# Fitting a minibinder to an ancillary SecYEG translocon subunit

How does a small protein cover a surface where greasy side chains sit beside charged ones? Hydrocarbon benefits from burial, while a charge taken out of water needs a partner. A mostly helical site on an ancillary SecYEG translocon subunit from Gammaproteobacteria poses this problem for a 65-residue minibinder.

Target sequence: MDYETEEQQLEAIKKWWKENSSTVVMGIAVGVASIFGWQFYQTDSINHTEQASVLYEQVLIQSENPSKINDQLASVNQLEAEFKDTPYASLSALIIAKQHIAAGQDDKAQQQYQWVIENANQDELKYLAKIRLSRLLLTNQQHDKALVLLNETYPENFNAMVMELKGDVLSTQGNKAEAKKAYLEALSFSKSPNRWLQLKIDDIGGSAVDSKASTGTEPSA

Starting binder: SEEEEARELARALREMVPGGGAADDPARRAVLKEYLRRLVRLERKRPDPPPDFRDALILAAMYLF

Backbone model:
């Protein structure tokens, strides 16, 4: 039996450990801390989004009751202050903006749309807020400001909404030919039947010229 | 599974959202809000919610808000 060879191997390991153990322990400690640090970071990110989703659900449920606007506003303020990186902050701002409009508080609704435009992490929510602000501007007869927003470039999935609203602005300005063109473009982007848009087109397309030509008399010398 | 339920719910949301300019329908809005609430609950604890979830949130917002 070769116990000396075995014992010599054990003594070499023990000596190596005495000489290198602080380096090995530190390497293991750094590795463990990195793994736990990464796991803690991932867990904290999930909990952050989860908290935002709970606040969002409360705002969504309370949106059915106009008397709860102050409770909703508290949740929206918290979402905006602490959770603006999540889509829930911007979605909640859109909800409260609609409530402000229903309460006749257009200036507060505009502030919320502007907040989303400036702060949303998700480009789609910025585009939606611009479209909603354009509608509010149209309602307040600020047509040129509405058109500035609507003339920006939007992704294709917003084009139906943008072109319909552009048609609404042009129609209100009395520019029926361009309004009809905008509505027809909106219809071409629609992925489902849109009877309301067709009614708007028909309303403009009801040409007085054809009716006038069929019944009109023109006095000429 | 919860993943399958979420996918079906997101699909149902997409199918219920009418094209732009649709008349406001309180019954459809109420159903859409309930489906949206359920979808948010299903995805609440998932570490990496799918792109379909974000798309469903935005699509519902385009009609509801």
């Amino acid at each position: 039996m070769d116990y000396e060879t075995e014992e010599q191997q054990l003594e070499a390991i023990k000596k190596w450990w005495k000489e290198n153990s602080s380096t090995v322990v530190m390497g293991i400690a750094v590795g463990v801390a990195s793994i736990f640090g990464w796991q803690f970071y991932q867990t904290d990110s999930i909990n952050h989004t989860e908290q935002a989703s709970v606040l969002y659900e409360q705002v969504l449920i309370q949106s059915e009751n106009p008397s709860k606007i102050n409770d909703q506003l508290a949740s929206v303020n918290q979402l905006e202050a602490e959770f603006k990186d999540t889509p829930y902050a911007s979605l909640s701002a859109l909800i409260i903006a609609k409530q402000h409009i229903a309460a006749g508080q257009d200036d507060k609704a505009q502030q919320q749309y502007q907040w989303v435009i400036e702060n949303a992490n998700q480009d789609e929510l910025k585009y939606l807020a611009k479209i909603r602000l354009s509608r509010l501007l149209l309602t307040n007869q600020q047509h040129d400001k509405a058109l500035v927003l609507l003339n920006e470039t939007y992704p294709e999935n917003f084009n139906a909404m943008v072109m319909e609203l552009k048609g609404d602005v042009l129609s209100t300005q009395g520019n029926k030919a361009e309004a009809k063109k905008a509505y027809l473009e909106a219809l071409s982007f629609s992925k489902s039947p849109n009877r309301w848009l067709q009614l708007k087109i028909d309303d403009i397309g009801g040409s007085a010229v054809d009716s006038k030509a069929s019944t009109g008399t023109e006095p000429s010398a | 599974s919860e993943e399958e339920e979420a996918r079906e719910l997101a699909r149902a949301l997409r199918e219920m959202v009418p094209g732009g300019g649709a008349a406001d329908d309180p019954a459809r809005r109420a159903v859409l809000k309930e489906y949206l609430r359920r979808l948010v609950r299903l995805e609440r604890k998932r570490p990496d919610p799918p792109p379909d979830f974000r798309d469903a949130l935005i699509l519902a917002a385009m009609y509801l808000f």

All structures and outcomes here come from computation, with nothing measured at the bench. Each design is made from, and compared with, the best so far, called the incumbent.

## Design 1: R54Y

Q: After R54Y, how well is the binder predicted to bind?

A: Probably better than before. In the binder's third helix, Arg54 rests against the target's Gln122, whereas Tyr54 meets the target's Pro87. Aromatic rings often sit well against proline, which may contribute here. This design becomes the incumbent.

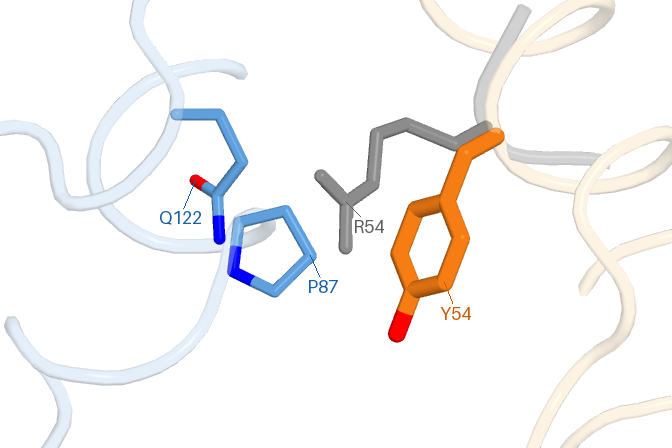
R54Y near target Pro87 and Gln122, with the old side chain in gray, the new one in orange and target residues in blue. Only one of the repeated predictions is pictured each time, with dashes for its possible hydrogen bonds; a bond that most other predictions lack is treated as absent in the text.

## Design 2: G21D

Q: Is the binder expected to attach better after G21D?

A: No, about as before. The binder's loop residue Gly21 only grazes target Asn194 and Trp196. Asp21 makes fuller contact with Asn194, and the backbone of binder Gly19 gains a hydrogen bond to target Ser192. These additions bring no clear benefit, and the incumbent stays.

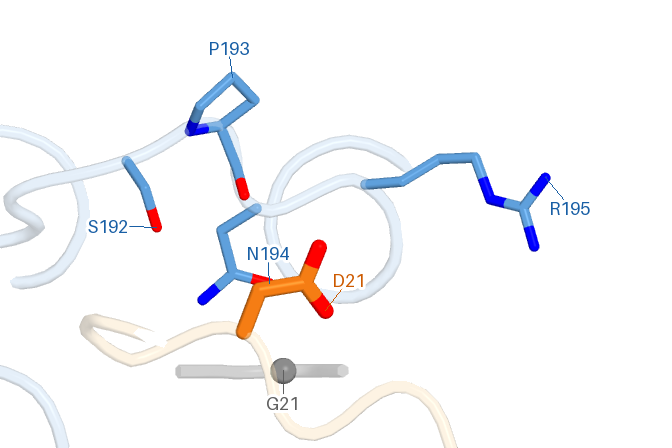
G21D beside target Ser192, Pro193, Asn194 and Arg195.

## Design 3: R37V

Q: True or false: R37V weakens predicted binding.

A: False, the modelled binding is stronger. In the binder's second helix, Arg37 touches target Glu57 and Ile61, forming a salt bridge with the glutamate. Val37 gives up the bridge, keeps both neighbors and adds target Leu60. Binder Lys33 also gains contact with Ile61 and hydrogen bonds to the backbone of Leu60 and Ile61. A compact hydrophobic residue may suit this patch and let the lysine settle. R37V is carried forward.

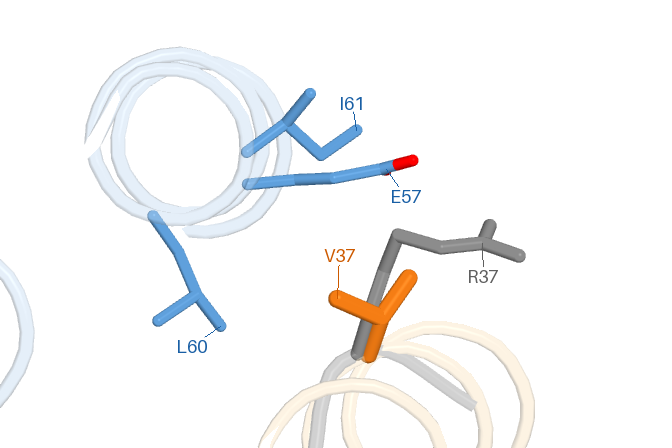
R37V with target Glu57, Leu60 and Ile61.

## Design 4: L57N

Q: Is the L57N variant predicted to bind less well than the incumbent?

A: Yes, less well. Leu57, in the binder's third helix, lies against target Leu91. Asn57 keeps that contact and hydrogen-bonds to target Tyr56, while binder Lys33 stops nestling against target Leu60. The new bond probably cannot repay the cost of putting a polar amide in a greasy spot. Leu57 stays.

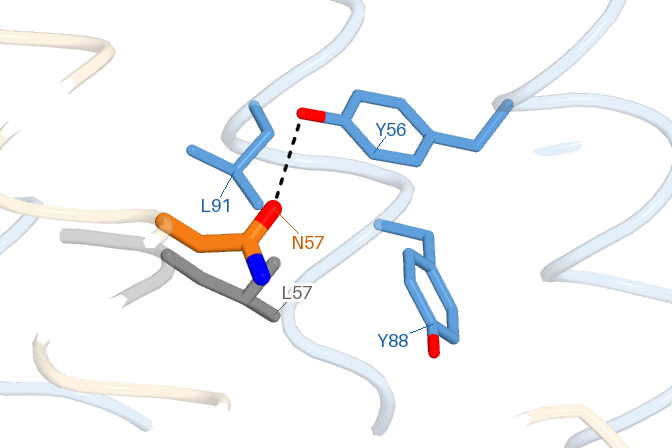
L57N among target Tyr56, Tyr88 and Leu91.

## Design 5: K33F and R46M

Q: Does the variant with K33F and R46M gain or lose affinity?

A: It is predicted to lose affinity. Lys33, in the binder's second helix, hydrogen-bonds to the backbone of target Leu60, Ile61 and Ser63, and to the serine's side chain. Phe33 touches target Leu60 and Glu64 but makes none of those bonds. At binder loop position 46, neither residue has a lasting target contact.

Elsewhere, binder Val40 and Leu57 pick up target Ser53 and Tyr88 respectively, while binder Val37 and Pro47 lose target Glu57 and Ile46. The missing hydrogen bonds are a plausible cause, but this design cannot separate the substitutions. Neither is kept.

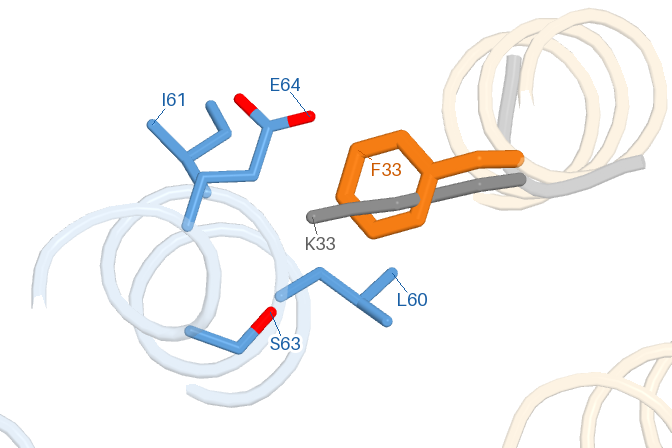
K33F with target Leu60, Ile61, Ser63 and Glu64.

## Design 6: F53I

Q: How well should the binder bind after F53I?

A: Probably about as well as before, according to the prediction. Phe53, in the binder's third helix, just brushes target Tyr88, and Ile53 has no consistent partner, so there may be little to lose. Binder Lys33 gains a salt bridge with target Glu64, while binder Leu57 loses touch with target Leu91. The incumbent stands.

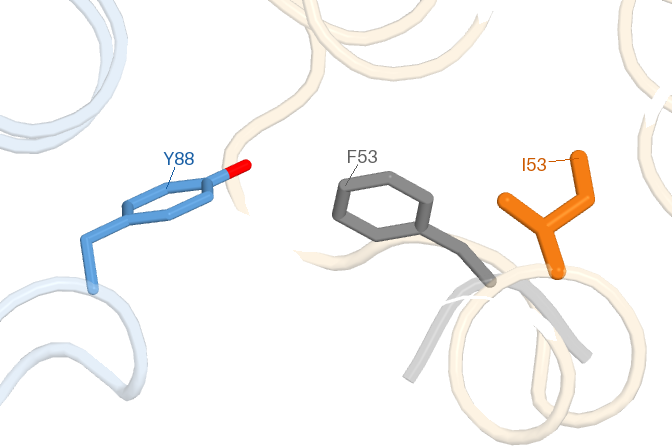
F53I near target Tyr88.

## Design 7: L13I and P51R

Q: With L13I and P51R, does the binder attach better than before?

A: Yes, it is predicted to attach better. Position 13 lies in the binder's first helix and position 51 in its third. Neither holds a steady contact with the target before or after, so the contacts do not explain the gain. An effect on the binder's own fold is possible, and neither substitution can take the credit alone. Both join the incumbent.

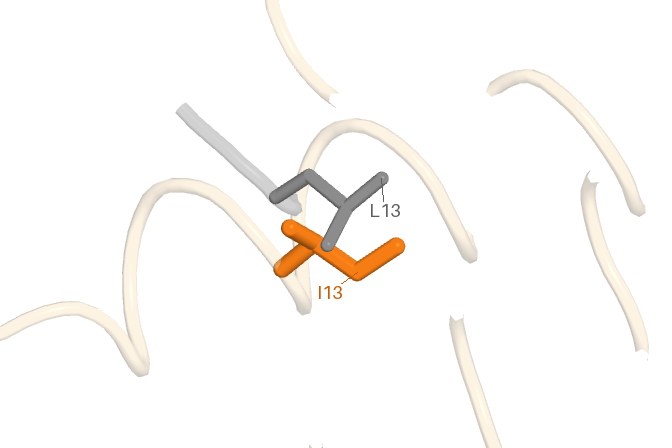
L13I, with no target residue close enough to draw.

## Design 8: R46M

Q: True or false: R46M alone makes this a weaker binder.

A: True, it is predicted to be far weaker. Neither Arg46 nor Met46 in this binder loop engages the target consistently, and a new hydrogen bond from binder Glu43 to target Tyr88 does not account for a loss. Perhaps arginine supports the loop's shape or supplies useful charge near an acidic surface. Arg46 is retained.

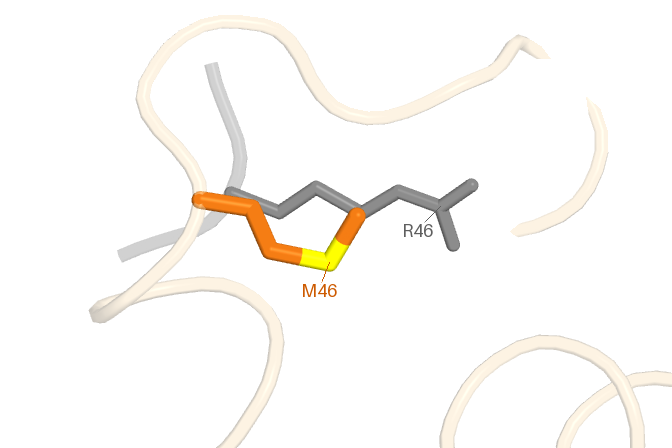
R46M, with no target residue near enough to show.

## Design 9: Y54R

Q: Does the Y54R variant bind less well than the incumbent?

A: No, it is expected to bind about as well. Restoring the binder's Arg54 trades the contact with target Pro87 for a glancing one with target Gln122. Tyrosine's earlier advantage does not show here, which suggests that it depends on the rest of the binder, since changed by R37V, L13I and P51R. The incumbent keeps Tyr54.

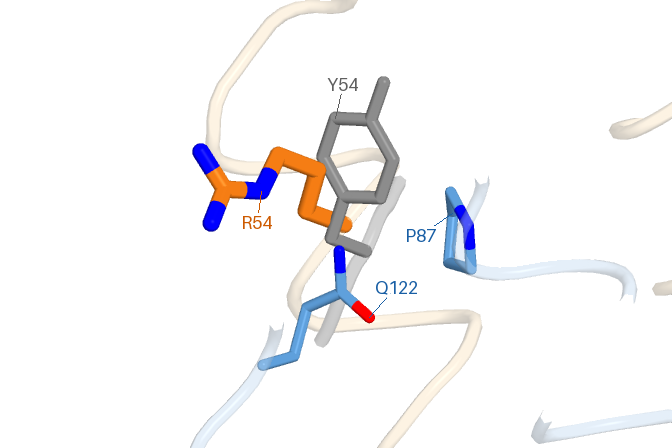
Y54R with target Pro87 and Gln122.

## Design 10: K33F

Q: Does K33F by itself gain or lose affinity relative to the incumbent?

A: It loses predicted affinity. Binder Phe33 again lies against target Leu60 and Glu64, giving up lysine's hydrogen bonds to target Ser63 and the backbone of Leu60 and Ile61. Along the same helix, binder Val37 loses target Glu57, and binder Arg44 loses its bond to the backbone of target Ser53.

Backbone carbonyls near the end of a helix are often free to accept hydrogen bonds. Lysine can donate them and a phenyl ring cannot, which likely explains the preference. Lys33 stays.

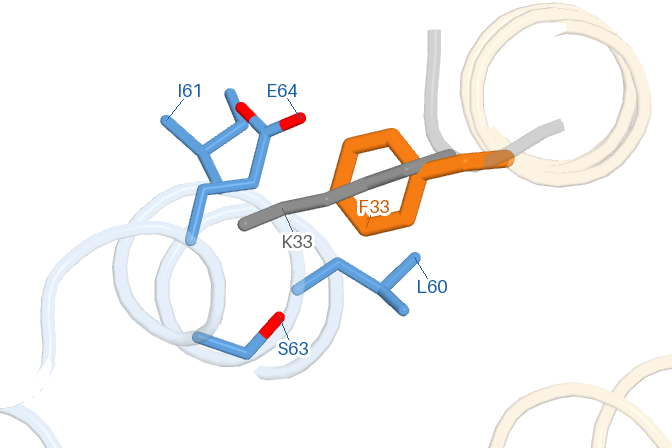
K33F beside target Leu60, Ile61, Ser63 and Glu64.

## Design 11: K33F and V37R

Q: After K33F and V37R together, how well is the binder expected to bind?

A: Probably less well than before. Binder Arg37 regains its salt bridge with target Glu57 and still touches Ile61, but lacks valine's contact with Leu60. Binder Phe33 once more forfeits lysine's hydrogen bonds. The restored bridge evidently does not make up for K33F, and the incumbent is unchanged.

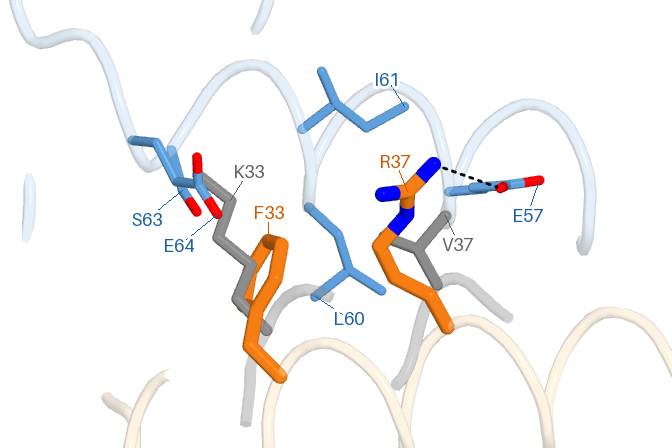
K33F and V37R with target Glu57, Leu60, Ile61, Ser63 and Glu64.

## Design 12: G19D

Q: Does G19D help the binder attach?

A: No, computed binding is about as before. In the binder's loop, Gly19 skims target Ser192, and Asp19 sits more fully against it. As at position 21, extra contact between loops seems to count for little, perhaps because aspartate is already well served by water. Gly19 remains.

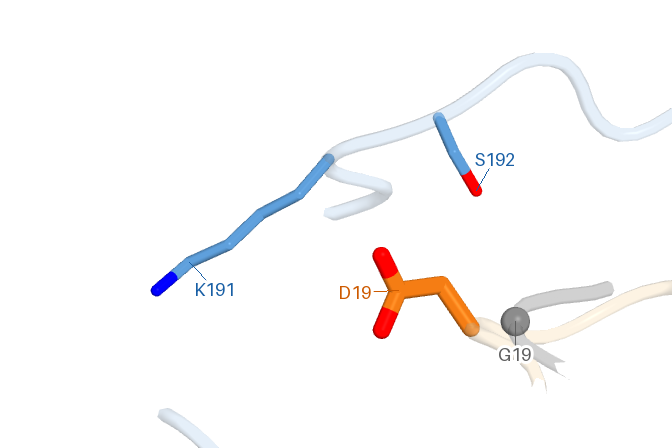
G19D near target Lys191 and Ser192.

## Design 13: Y54R and L57N

Q: True or false: combining Y54R with L57N weakens binding.

A: True, predicted binding is weaker. Binder Arg54 forms a salt bridge with target Glu124 in place of the Pro87 contact, and binder Asn57 leaves target Leu91 to touch and hydrogen-bond with Tyr56.

The changes spread. Binder Lys33 and Ile58 lose their close fit with target Leu60 and Glu124 respectively. Binder Phe65 gains target Ser63 and Lys98 but loses its backbone bond to target Arg132. Since Y54R alone makes little difference to this incumbent, L57N is the likelier cause. Neither is adopted.

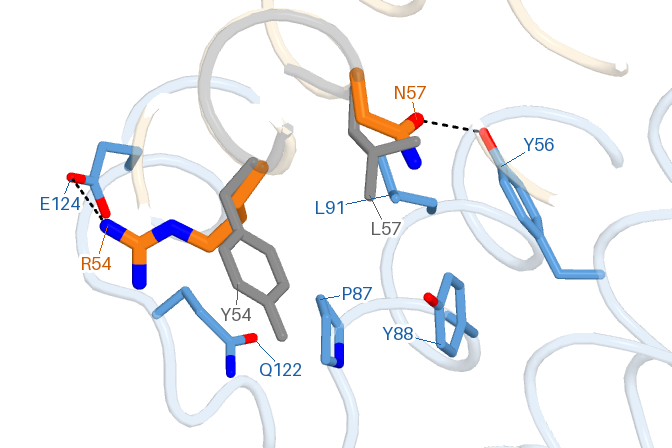
L57N and Y54R with target Tyr56, Pro87, Tyr88, Leu91, Gln122 and Glu124.

## Design 14: L57N

Q: Does L57N alone bind less well than the present incumbent?

A: Yes, it is modelled to bind less well. Binder Asn57 again exchanges target Leu91 for Tyr56. Binder Glu43 gains a hydrogen bond to target Tyr88, binder Arg51 a salt bridge with target Glu124, and binder Phe65 a contact with target Lys98. Apparently these cannot replace leucine's hydrophobic fit, and Leu57 is kept.

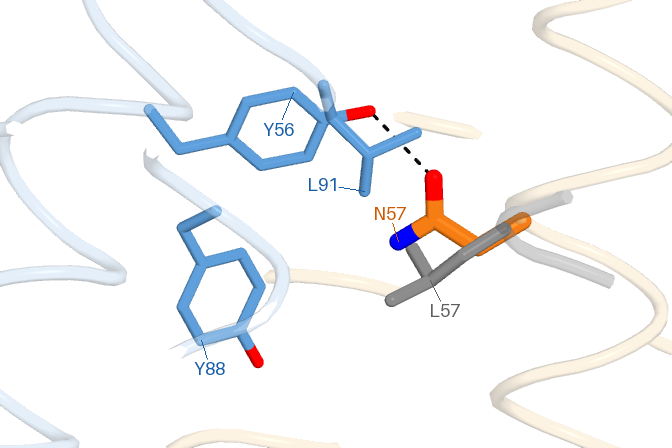
L57N beside target Tyr56, Tyr88 and Leu91.

## Design 15: R44L

Q: Does the R44L variant gain or lose affinity compared with the incumbent?

A: It loses a great deal of predicted affinity. Arg44, in the binder's second helix, stretches across target Glu50, Ser53 and Val54. It hydrogen-bonds to Ser53's backbone and side chain and forms a salt bridge with target Glu57. Leu44 touches only Glu50 and Ser53, with no polar bonds.

Binder Lys33 also loses its close fit with target Ile61, and binder Phe65 its backbone bond to target Arg132. Arginine's reach and charged tip appear to anchor this helix, and it stays.

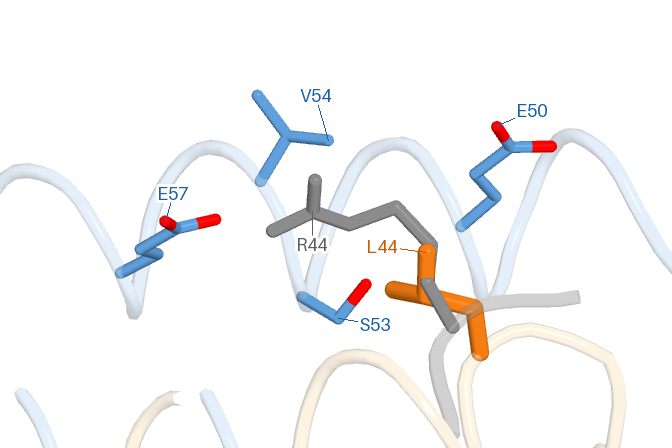
R44L with target Glu50, Ser53, Val54 and Glu57.

## What this target wants from a binder

The best overall is design 7, which carries L13I, R37V, P51R and R54Y. It is predicted to bind far better than the start, and its interface is modelled with confidence.

Final binder: SEEEEARELARAIREMVPGGGAADDPARRAVLKEYLVRLVRLERKRPDPPRDFYDALILAAMYLF

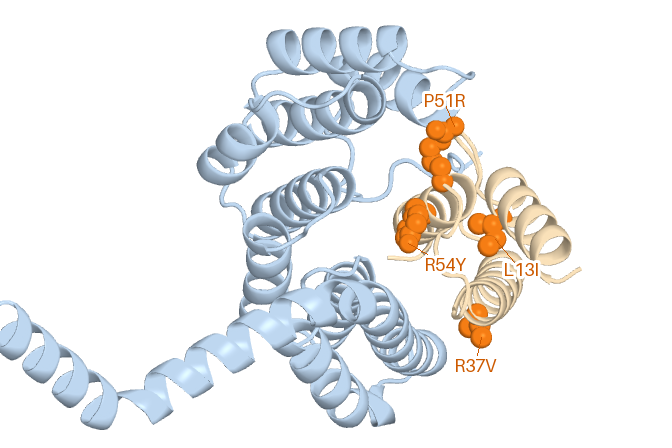
The final complex, with the target in pale blue, the binder in pale orange and side chains that differ from the start as orange spheres.

The predictions favor a second helix with long, positively charged hydrogen-bond donors flanking a hydrophobic middle. Binder Lys33 bonds to the target around Leu60 to Ser63, while binder Arg41 and Arg44 pair with target Glu57. Between them, binder Leu36, Val37 and Val40 cover target Tyr56, Leu60 and Ile61, with valine preferred to arginine at 37.

On the third helix, they favor hydrophobic Leu57 against target Leu91. Binder Ile58, Met62 and the terminal Phe65 extend the greasy surface over target Leu125, Leu128, Phe158 and Ile95, though no substitution tests them. Binder Tyr54 helps in one background only, and Ile13 and Arg51 are supported only as a pair.

In the binder, the predictions argue against phenylalanine at 33, leucine at 44, asparagine at 57 and methionine at 46, even though that last position has no stable target contact. Aspartate at 19 or 21 and isoleucine at 53 change little. They favor keeping the polar anchors, and avoiding trades of hydrophobic fit for an extra hydrogen bond or salt bridge.